# Designing a nanobody interface on the GTP-dependent dephospho-CoA kinase of Thermosphaera aggregans

## The covered surface and the starting design

The nanobody covers a largely greasy surface of the target, where leucine, phenylalanine and proline side chains from helices, strands and loops lie close together, with basic residues among them and around the edge. The target is the GTP-dependent dephospho-CoA kinase from Thermosphaera aggregans, an enzyme of coenzyme A synthesis, and the chain used may be only one domain of it. Every structure and every effect reported here was computed from predicted complexes, not measured in the laboratory.

Target sequence: MASAGRSIPCLKPPDHLRKALSLPQGKLYVSDKQAITGLSCDAAVGDVVSRNHYARIRVVDYKTKRNIPTGKGPAGSRVFRVVNPPGCVSLNSFTIGFLKGEHVVEVIGEEDLLVFPLALPSTGVSSIIYGQPNVGVVELDARGIRILKLLKTFKPVNGFI

Starting nanobody sequence: QVQLQESGGGLVQPGGSLRLSCAASGRTLMALPMSWFRQAPGKEREFVAVAFWRTDFTFYADSVQGRFTVSRDDAKNTVYLQMNSLKPEDTAVYYCAILDLDDDTEAYDYWGQGTQVTVSA

Backbone model:
Amino acid sequence: MASAGRSIPCLKPPDHLRKALSLPQGKLYVSDKQAITGLSCDAAVGDVVSRNHYARIRVVDYKTKRNIPTGKGPAGSRVFRVVNPPGCVSLNSFTIGFLKGEHVVEVIGEEDLLVFPLALPSTGVSSIIYGQPNVGVVELDARGIRILKLLKTFKPVNGFI
Amino acid sequence: QVQLQESGGGLVQPGGSLRLSCAASGRTLMALPMSWFRQAPGKEREFVAVAFWRTDFTFYADSVQGRFTVSRDDAKNTVYLQMNSLKPEDTAVYYCAILDLDDDTEAYDYWGQGTQVTVSA
């Protein structure tokens, strides 16, 4: 009974956690262009940091056109597409941390909360980078986060694109 | 191609217990979350529980938290839903589901046929 336009089950973080995420959640590198020489990671979240750094998994907005030059673009990377409604983490997105090899994860919706699926234990992803607006790049050590405890505070909702 | 088969439904009195199983066959299902949904007559389908691959993280709808336990046996490609302290409000057809947005860019949702759970005095 699958059809286009149906609701997407997802997990919504509590408002206080969303406010906390406006602050850097790891090591902060100051860079106007969000490009840190020599920095690489297991996963990058966001178009600019993904373009400017090597990462095995790059999570980017579906609306990003491939006409943006890639300084570190992975030739031969596989593409995995996921739908992620604004303000929550879709259930299917929890797959992305377990992808083998180099991938570009193209997100239909918003990608910023997908740091949570990437930070799950047993994913093989331990270093995650993301852009801090107007400041630079944050490098997050997923092993230092009590991610399972945080995720238990989320609420199941139906999202829509 | 993935096929899902639910089993274990039935008629039970309030306060009773049932254990549902969902066996998946076909392709390897590693890394895909396996979820339970339910639909009562005349109501919209609602999320019940989800188990994620290779982690002890599980998540539940508020209406079943503390009463239901989801688990999965990845070696058998099977997910289970242990339902305790059943209430008449739990009466529904229960569906197992896997959402798959794989490399094939064509999204496929896989749903079982459903198993009826009826809780009545």

Residues are numbered sequentially along each chain. In the starting design, CDR1 of the binder reached the target helix through A31, whose backbone hydrogen-bonded to T95 and whose side chain lay against F98, and through L32, which also touched T95. CDR2 supplied most of the greasy contact: V50 met L91, F52 met F94, W53 met F98, F57 sat among L11, L148 and L151, and F59 covered L11, F154, K155 and P156. The backbone of R54 hydrogen-bonded to S122. In CDR3, L99 rested on N92, L101 on V82 and V83, and D109 formed a salt bridge with R6. Framework residues F37, F47 and D62 completed the interface at P9, at L91 and P156, and at K155.

Each variant below was compared with the template, meaning the best-ranked design up to that point. The starting design was the first template.

## F59Y/D103Y

The variant joined F59Y in CDR2 to D103Y in CDR3, and its predicted effect was negative. In the template, F59 packed against L11, F154, K155 and P156, while D103 had no steady partner on the target. The model did not place the variant reliably, so its new contacts cannot be read. Tyrosine keeps the ring of F59 but adds a polar hydroxyl, which may suit this mostly greasy pocket poorly. The pair does not show which mutation mattered, and the template was retained.

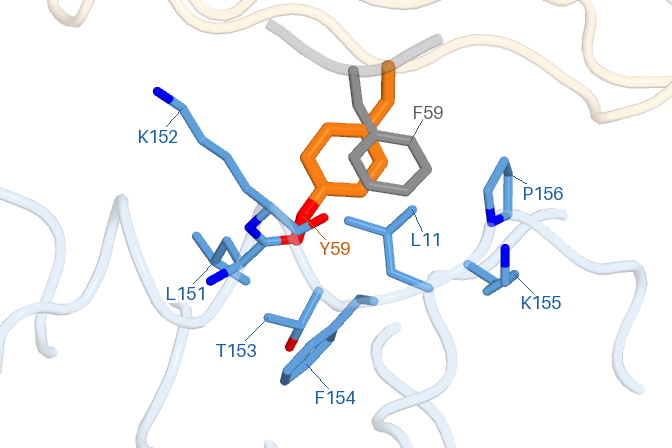
Close-up of F59Y near target residues L11, F154, K155 and P156, with the old side chain in gray, the new one in orange and the target's residues in blue. These views use one predicted model apiece and draw its polar contacts as dashes; the text follows the consensus of the predictions, so the two can differ.

## F52Y/D100Y

F52Y in CDR2 and D100Y in CDR3 were tested together, with a predicted loss. F52 had packed on the target's F94, and D100 had only grazed N92. No dependable placement came out of the model for the two tyrosines. The added hydroxyl at position 52 may be unwelcome beside F94, but the contribution of D100Y cannot be separated from it. The template did not change.

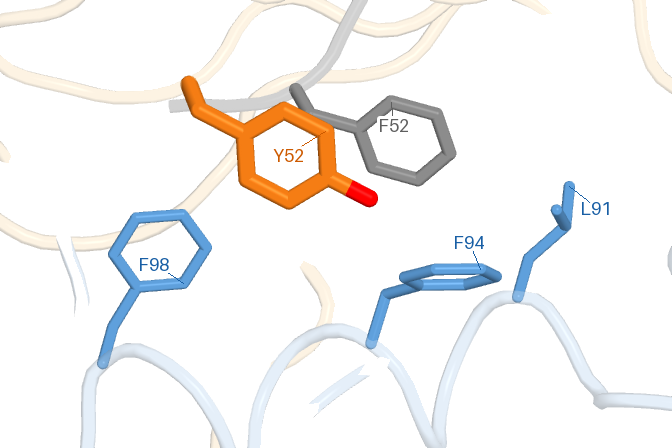
Close-up of F52Y near target residues L91, F94 and F98.

## R54G

This variant carried a single CDR2 mutation, R54G, and the predicted effect was negative. The template's R54 used its backbone, not its side chain, to hydrogen-bond with S122 of the target. Glycine also has a backbone that could make such a bond, so the missing side chain does not by itself explain the result. Glycine is more flexible, however, and may hold the loop less firmly; the variant's pose was too uncertain to test this. R54 stayed in the template.

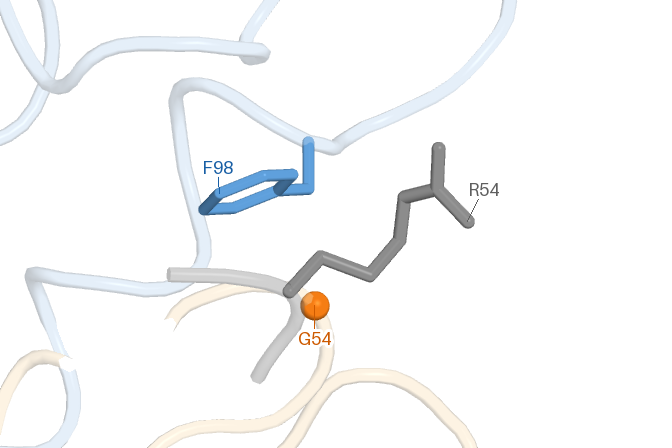
Close-up of R54G near target residue F98.

## A31P/T55I

A31P in CDR1 was combined with T55I in CDR2, and a predicted loss followed. A31 had contributed a backbone hydrogen bond to T95 and packing on F98, whereas T55 made only slight contact with L148. The model gave no trustworthy view of either new residue at the interface. Proline restricts the backbone, which may disturb CDR1 where it meets the helix. Since T55I was present too, this remains tentative, and the template was kept.

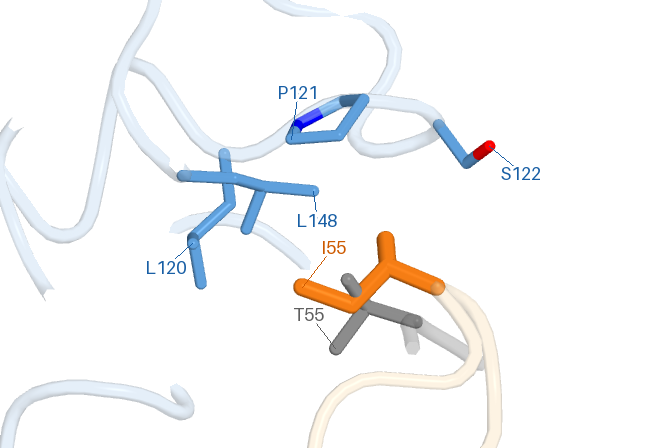
Close-up of T55I near target residues L120, P121, S122 and L148.

## W53F/L101D

Here W53F in CDR2 accompanied L101D in CDR3. The predicted effect was negative. W53 had covered F98, and L101 had packed on V82 and V83 in a target strand. With the variant's position left unsettled, the replacement contacts are unknown. An aspartate would bring a negative charge to the greasy valines, a likely mismatch, though W53F may have contributed as well. Neither mutation was carried forward.

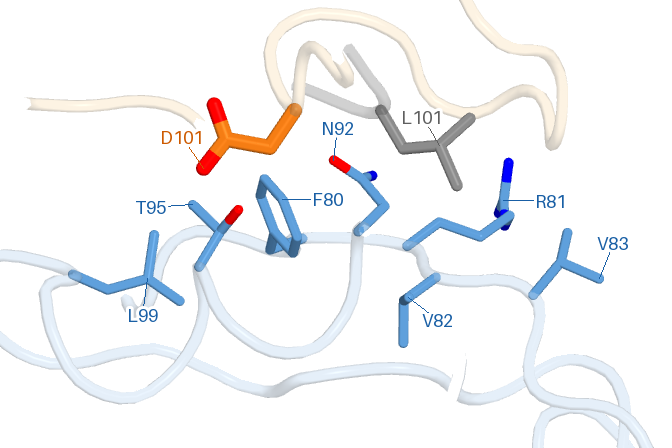
Close-up of L101D near target residues V82, V83 and N92, with the variant laid onto the template's pose.

## W53A/R54G

W53A and R54G changed neighboring residues in CDR2, again with a predicted loss. The template's tryptophan packed on F98, and the backbone of R54 bonded to S122. The predicted pose was not secure enough to compare either contact. Alanine removes the large aromatic surface facing F98, which may have hurt. R54G was already unfavorable alone, however, so the pair does not establish a separate cost for W53A. The template stood.

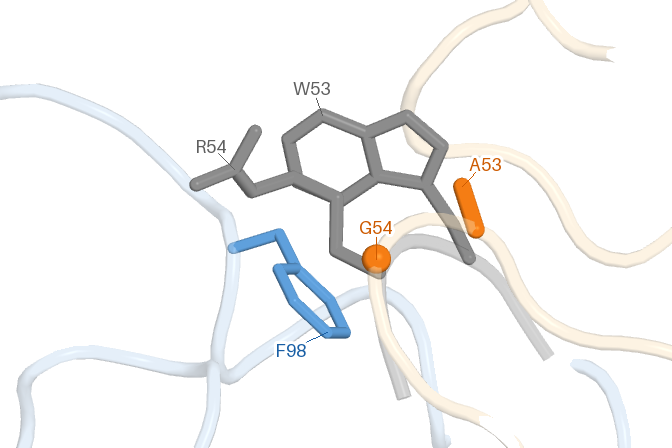
Close-up of W53A/R54G near target residue F98.

## W53S/D103E

W53S in CDR2 was paired with D103E in CDR3, and the predicted effect was negative. W53 had lain against F98; D103 had no lasting contact with the target. The complex could not be modelled with confidence. Serine is small and polar, so it cannot replace the aromatic surface of tryptophan at F98, while D103E preserves the negative charge. That points toward W53S as the likelier problem without proving it. The template was unchanged.

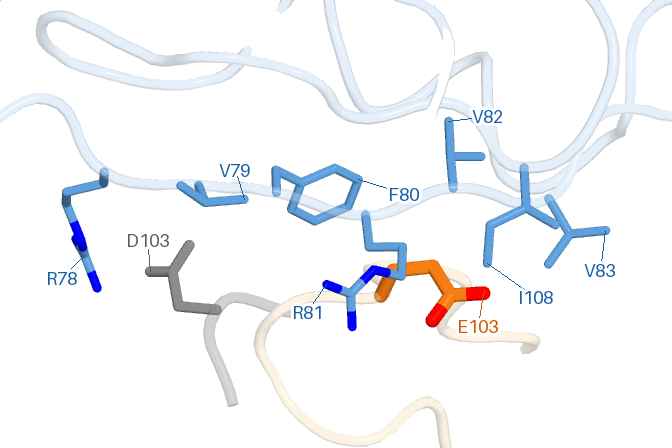
Close-up of D103E near target residues R78, F80 and R81, with the variant laid onto the template's pose.

## A31I/F57L

The variant combined A31I in CDR1 with F57L in CDR2, and it brought a large predicted gain. I31 packed on T95 but lost the backbone hydrogen bond to T95 and the contact with F98. L57 lay against F94 and L151, no longer touching L11 or L148. Elsewhere, F52 gained L91, R54 gained F98 and L101 gained I8, while F37 lost P9, F47 lost L91 and F59 lost K155.

These exchanges do not clearly explain so large an effect. Both new side chains are greasy, in keeping with the surface, but their shares cannot be separated. A31I and F57L entered the template together.

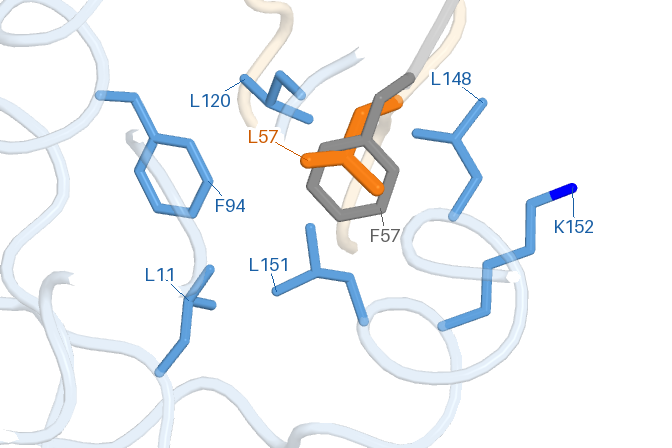
Close-up of F57L near target residues L11, F94, L148 and L151.

## L32M/F52M

L32M in CDR1 and F52M in CDR2 gave a predicted loss. L32 had packed on T95, but M32 only brushed N92 and T95. M52 still reached L91 and F94, as F52 had. D100 gained hydrogen bonds to N92 and V83, yet F59 lost F154, L101 lost I8, and D104 lost its salt bridge with R81. Methionine is more flexible than either original residue and may pack less firmly here. The mutations were not separated, and the template was retained.

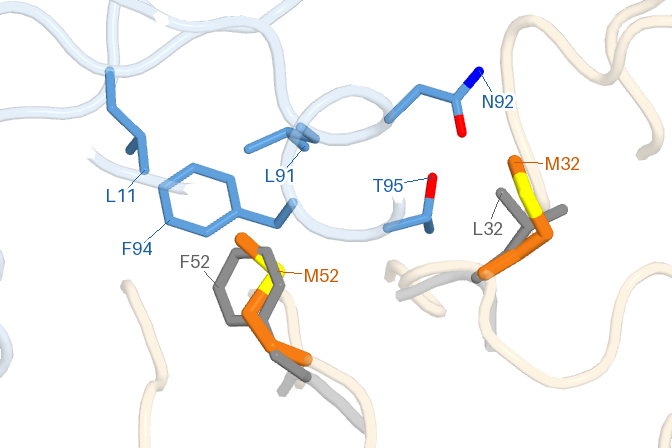
Close-up of L32M/F52M near target residues L91, N92, F94 and T95.

## M30R/T105N

M30R in CDR1 was introduced with T105N in CDR3, and the predicted effect was positive. Neither original residue had a steady target contact. N105 packed on L99, K100 and H103, and its side chain hydrogen-bonded to the backbone of K100. R30 instead came near K100, which carries the same positive charge.

The whole pose also shifted: F37 and F47 gained P9, and F47 regained L91, while I31 lost T95, P33 lost N92 and F52 lost L91. The polar contacts of N105 offer a plausible reason for the gain, but M30R was not tested apart from it. Both mutations joined the template.

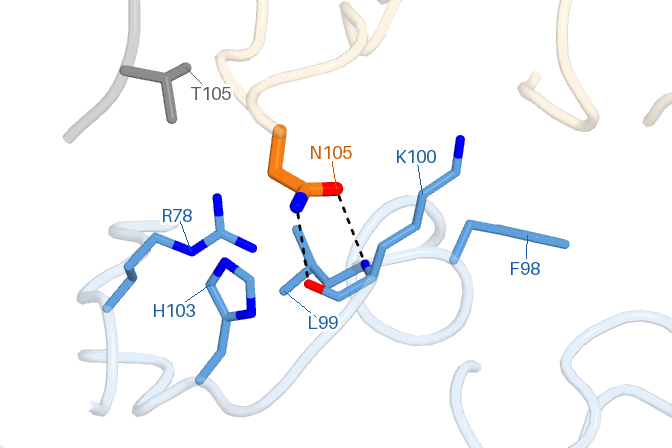
Close-up of T105N near target residues L99, K100 and H103, with the old binder laid onto the new pose.

## F59I/D103E

F59I in CDR2 together with D103E in CDR3 produced essentially no predicted change. I59 kept L11 and P156 but gave up L151 and F154. E103 formed a salt bridge with K100, which D103 had only skimmed. R45 gained a backbone hydrogen bond to N158, and F47 gained C10 and L11, whereas V50 lost L91 and N105 lost H103. The new charge pair may have offset the reduced packing of the smaller isoleucine. With no advantage shown, the template kept F59 and D103.

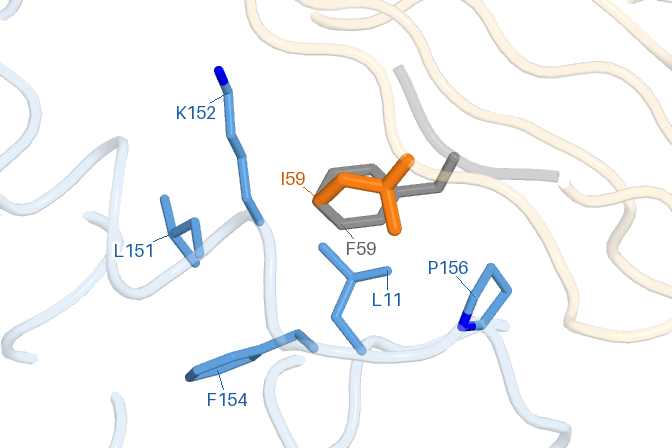
Close-up of F59I near target residues L11, L151, F154 and P156.

## F52W/D104M

F52W in CDR2 and D104M in CDR3 gave a large predicted loss. F52 had packed on F94, and D104 had made a marginal contact with R78. The model could not settle on a pose, leaving no reliable contacts to compare. Tryptophan is bulkier than phenylalanine and may not fit beside F94; D104M also removed a negative charge near R78. The result does not divide the loss between them. The template was not altered.

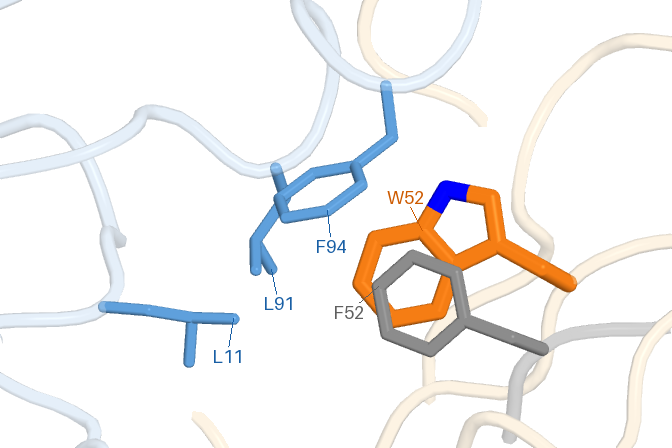
Close-up of F52W near target residues L11, L91 and F94.

## D104N

The CDR3 mutation D104N was tested alone, and its predicted effect was negative. D104 had barely met R78, whereas the backbone of N104 formed a hydrogen bond with that residue. The added bond did not bring a predicted improvement. Asparagine is uncharged, so the variant may have lost a favorable attraction between the aspartate and the positive arginine. D104 remained in the template.

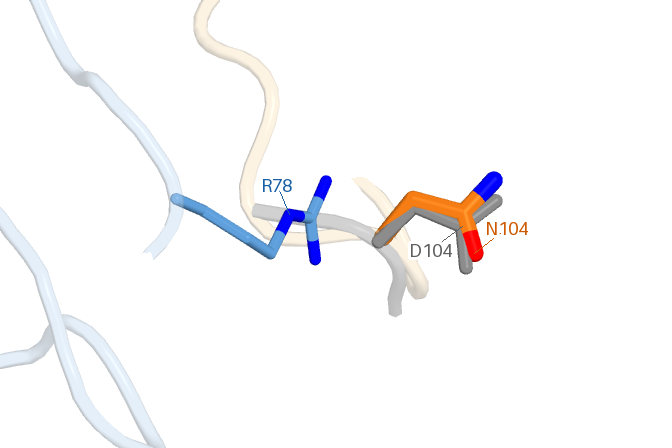
Close-up of D104N near target residue R78.

## L99I/L101F

L99I and L101F altered two greasy CDR3 positions, with a large predicted loss. I99 kept its contact with N92 but lost T95. F101 still packed on F80, T95 and the target's L99, but no longer on F98. Both replacements are greasy, so polarity cannot explain the result; the bulkier phenylalanine may fit this space less well. The effects of the two mutations remain entangled, and the template kept both leucines.

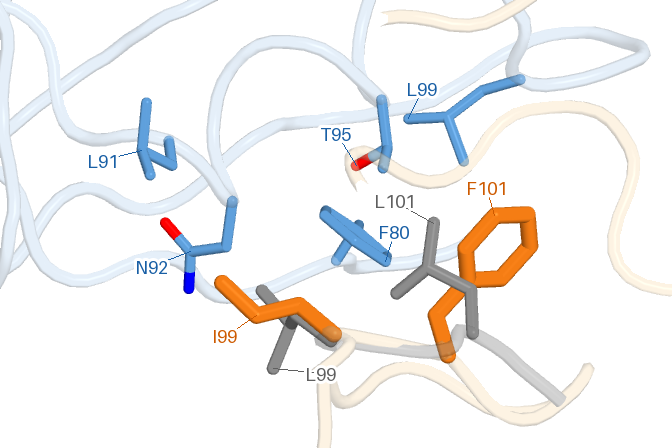
Close-up of L99I/L101F near target residues F80, N92, T95 and L99, with the old binder laid onto the new pose.

## L32I

A single CDR1 mutation, L32I, had a positive predicted effect. L32 had only lightly touched T95, but I32 packed on F94, T95 and F98. R30 also gained packing on K100, F52 regained L91 and W53 regained F98, while L57 lost K152 and L101 lost F80. Leucine and isoleucine are equally greasy and similar in size, so the different branching of isoleucine probably suits this spot better. L32I was added to the template.

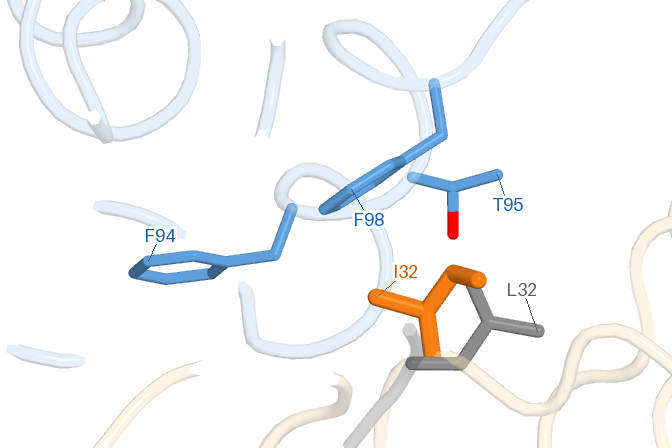
Close-up of L32I near target residues F94, T95 and F98.

## L57K/F59S

L57K and F59S, both in CDR2, brought a large predicted loss. L57 had packed on F94, L148 and L151, and F59 on L11, L151 and F154. No firm placement was obtained for the new side chains. A charged lysine and a small, polar serine both seem poorly matched to these greasy neighbors, though their individual costs are unknown. The template was left as it stood.

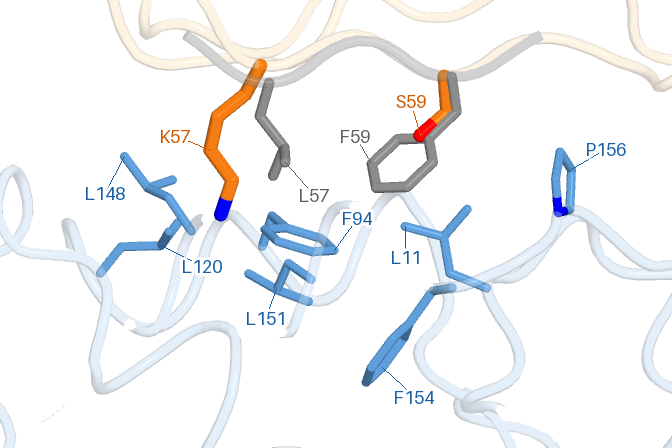
Close-up of L57K/F59S near target residues F94, L148, L151 and F154, with the variant laid onto the template's pose.

## The best-ranked design

The best design overall was the template that included L32I. It differs from the starting design by M30R/A31I/L32I/F57L/T105N, and its predicted gain over that design is large. Its modelled interface is confident. Besides the greasy contacts of CDR2, the side chain of R30 hydrogen-bonds to the backbone of F98, D56 pairs with K152, and E106 pairs with R78. R30 still lies near the like-charged K100.

Final nanobody sequence: QVQLQESGGGLVQPGGSLRLSCAASGRTLRIIPMSWFRQAPGKEREFVAVAFWRTDLTFYADSVQGRFTVSRDDAKNTVYLQMNSLKPEDTAVYYCAILDLDDDNEAYDYWGQGTQVTVSA

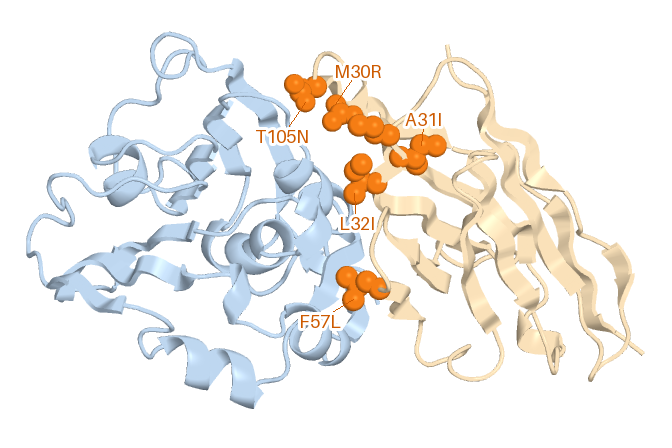
The whole final complex, with the target in pale blue, the binder in pale orange and the side chains that differ from the start as orange spheres.

## What this target wants from a binder

The predictions favor a greasy CDR2 over the target's L11, L91, F94, F98, L148, L151 and F154. In the binder, F52 and W53 are best kept as large aromatics: every replacement tried ranked lower, although always beside another mutation. Position 57 favors leucine in the best design, and lysine is a poor prospect. Position 59 needs a greasy side chain; isoleucine was tolerated alongside D103E, while the variants with tyrosine or serine lost ground.

In CDR1, isoleucine at position 32 has the clearest support, because it was tested alone, and it makes close contact with F94, T95 and F98. Isoleucine at 31 and arginine at 30 belong to the best design, but their separate value is unproven. Proline at 31 is best avoided, with the same reservation.

In CDR3, the predictions favor leucine at 99 and 101, asparagine at 105 to engage K100, and aspartate at 104 near R78. Only the aspartate was tested by a single mutation. R54 should also stay, since glycine alone was unfavorable there. More broadly, this surface appears to want well-fitted greasy side chains at its center and acidic or polar ones near its basic residues, with charge kept out of the greasy patch.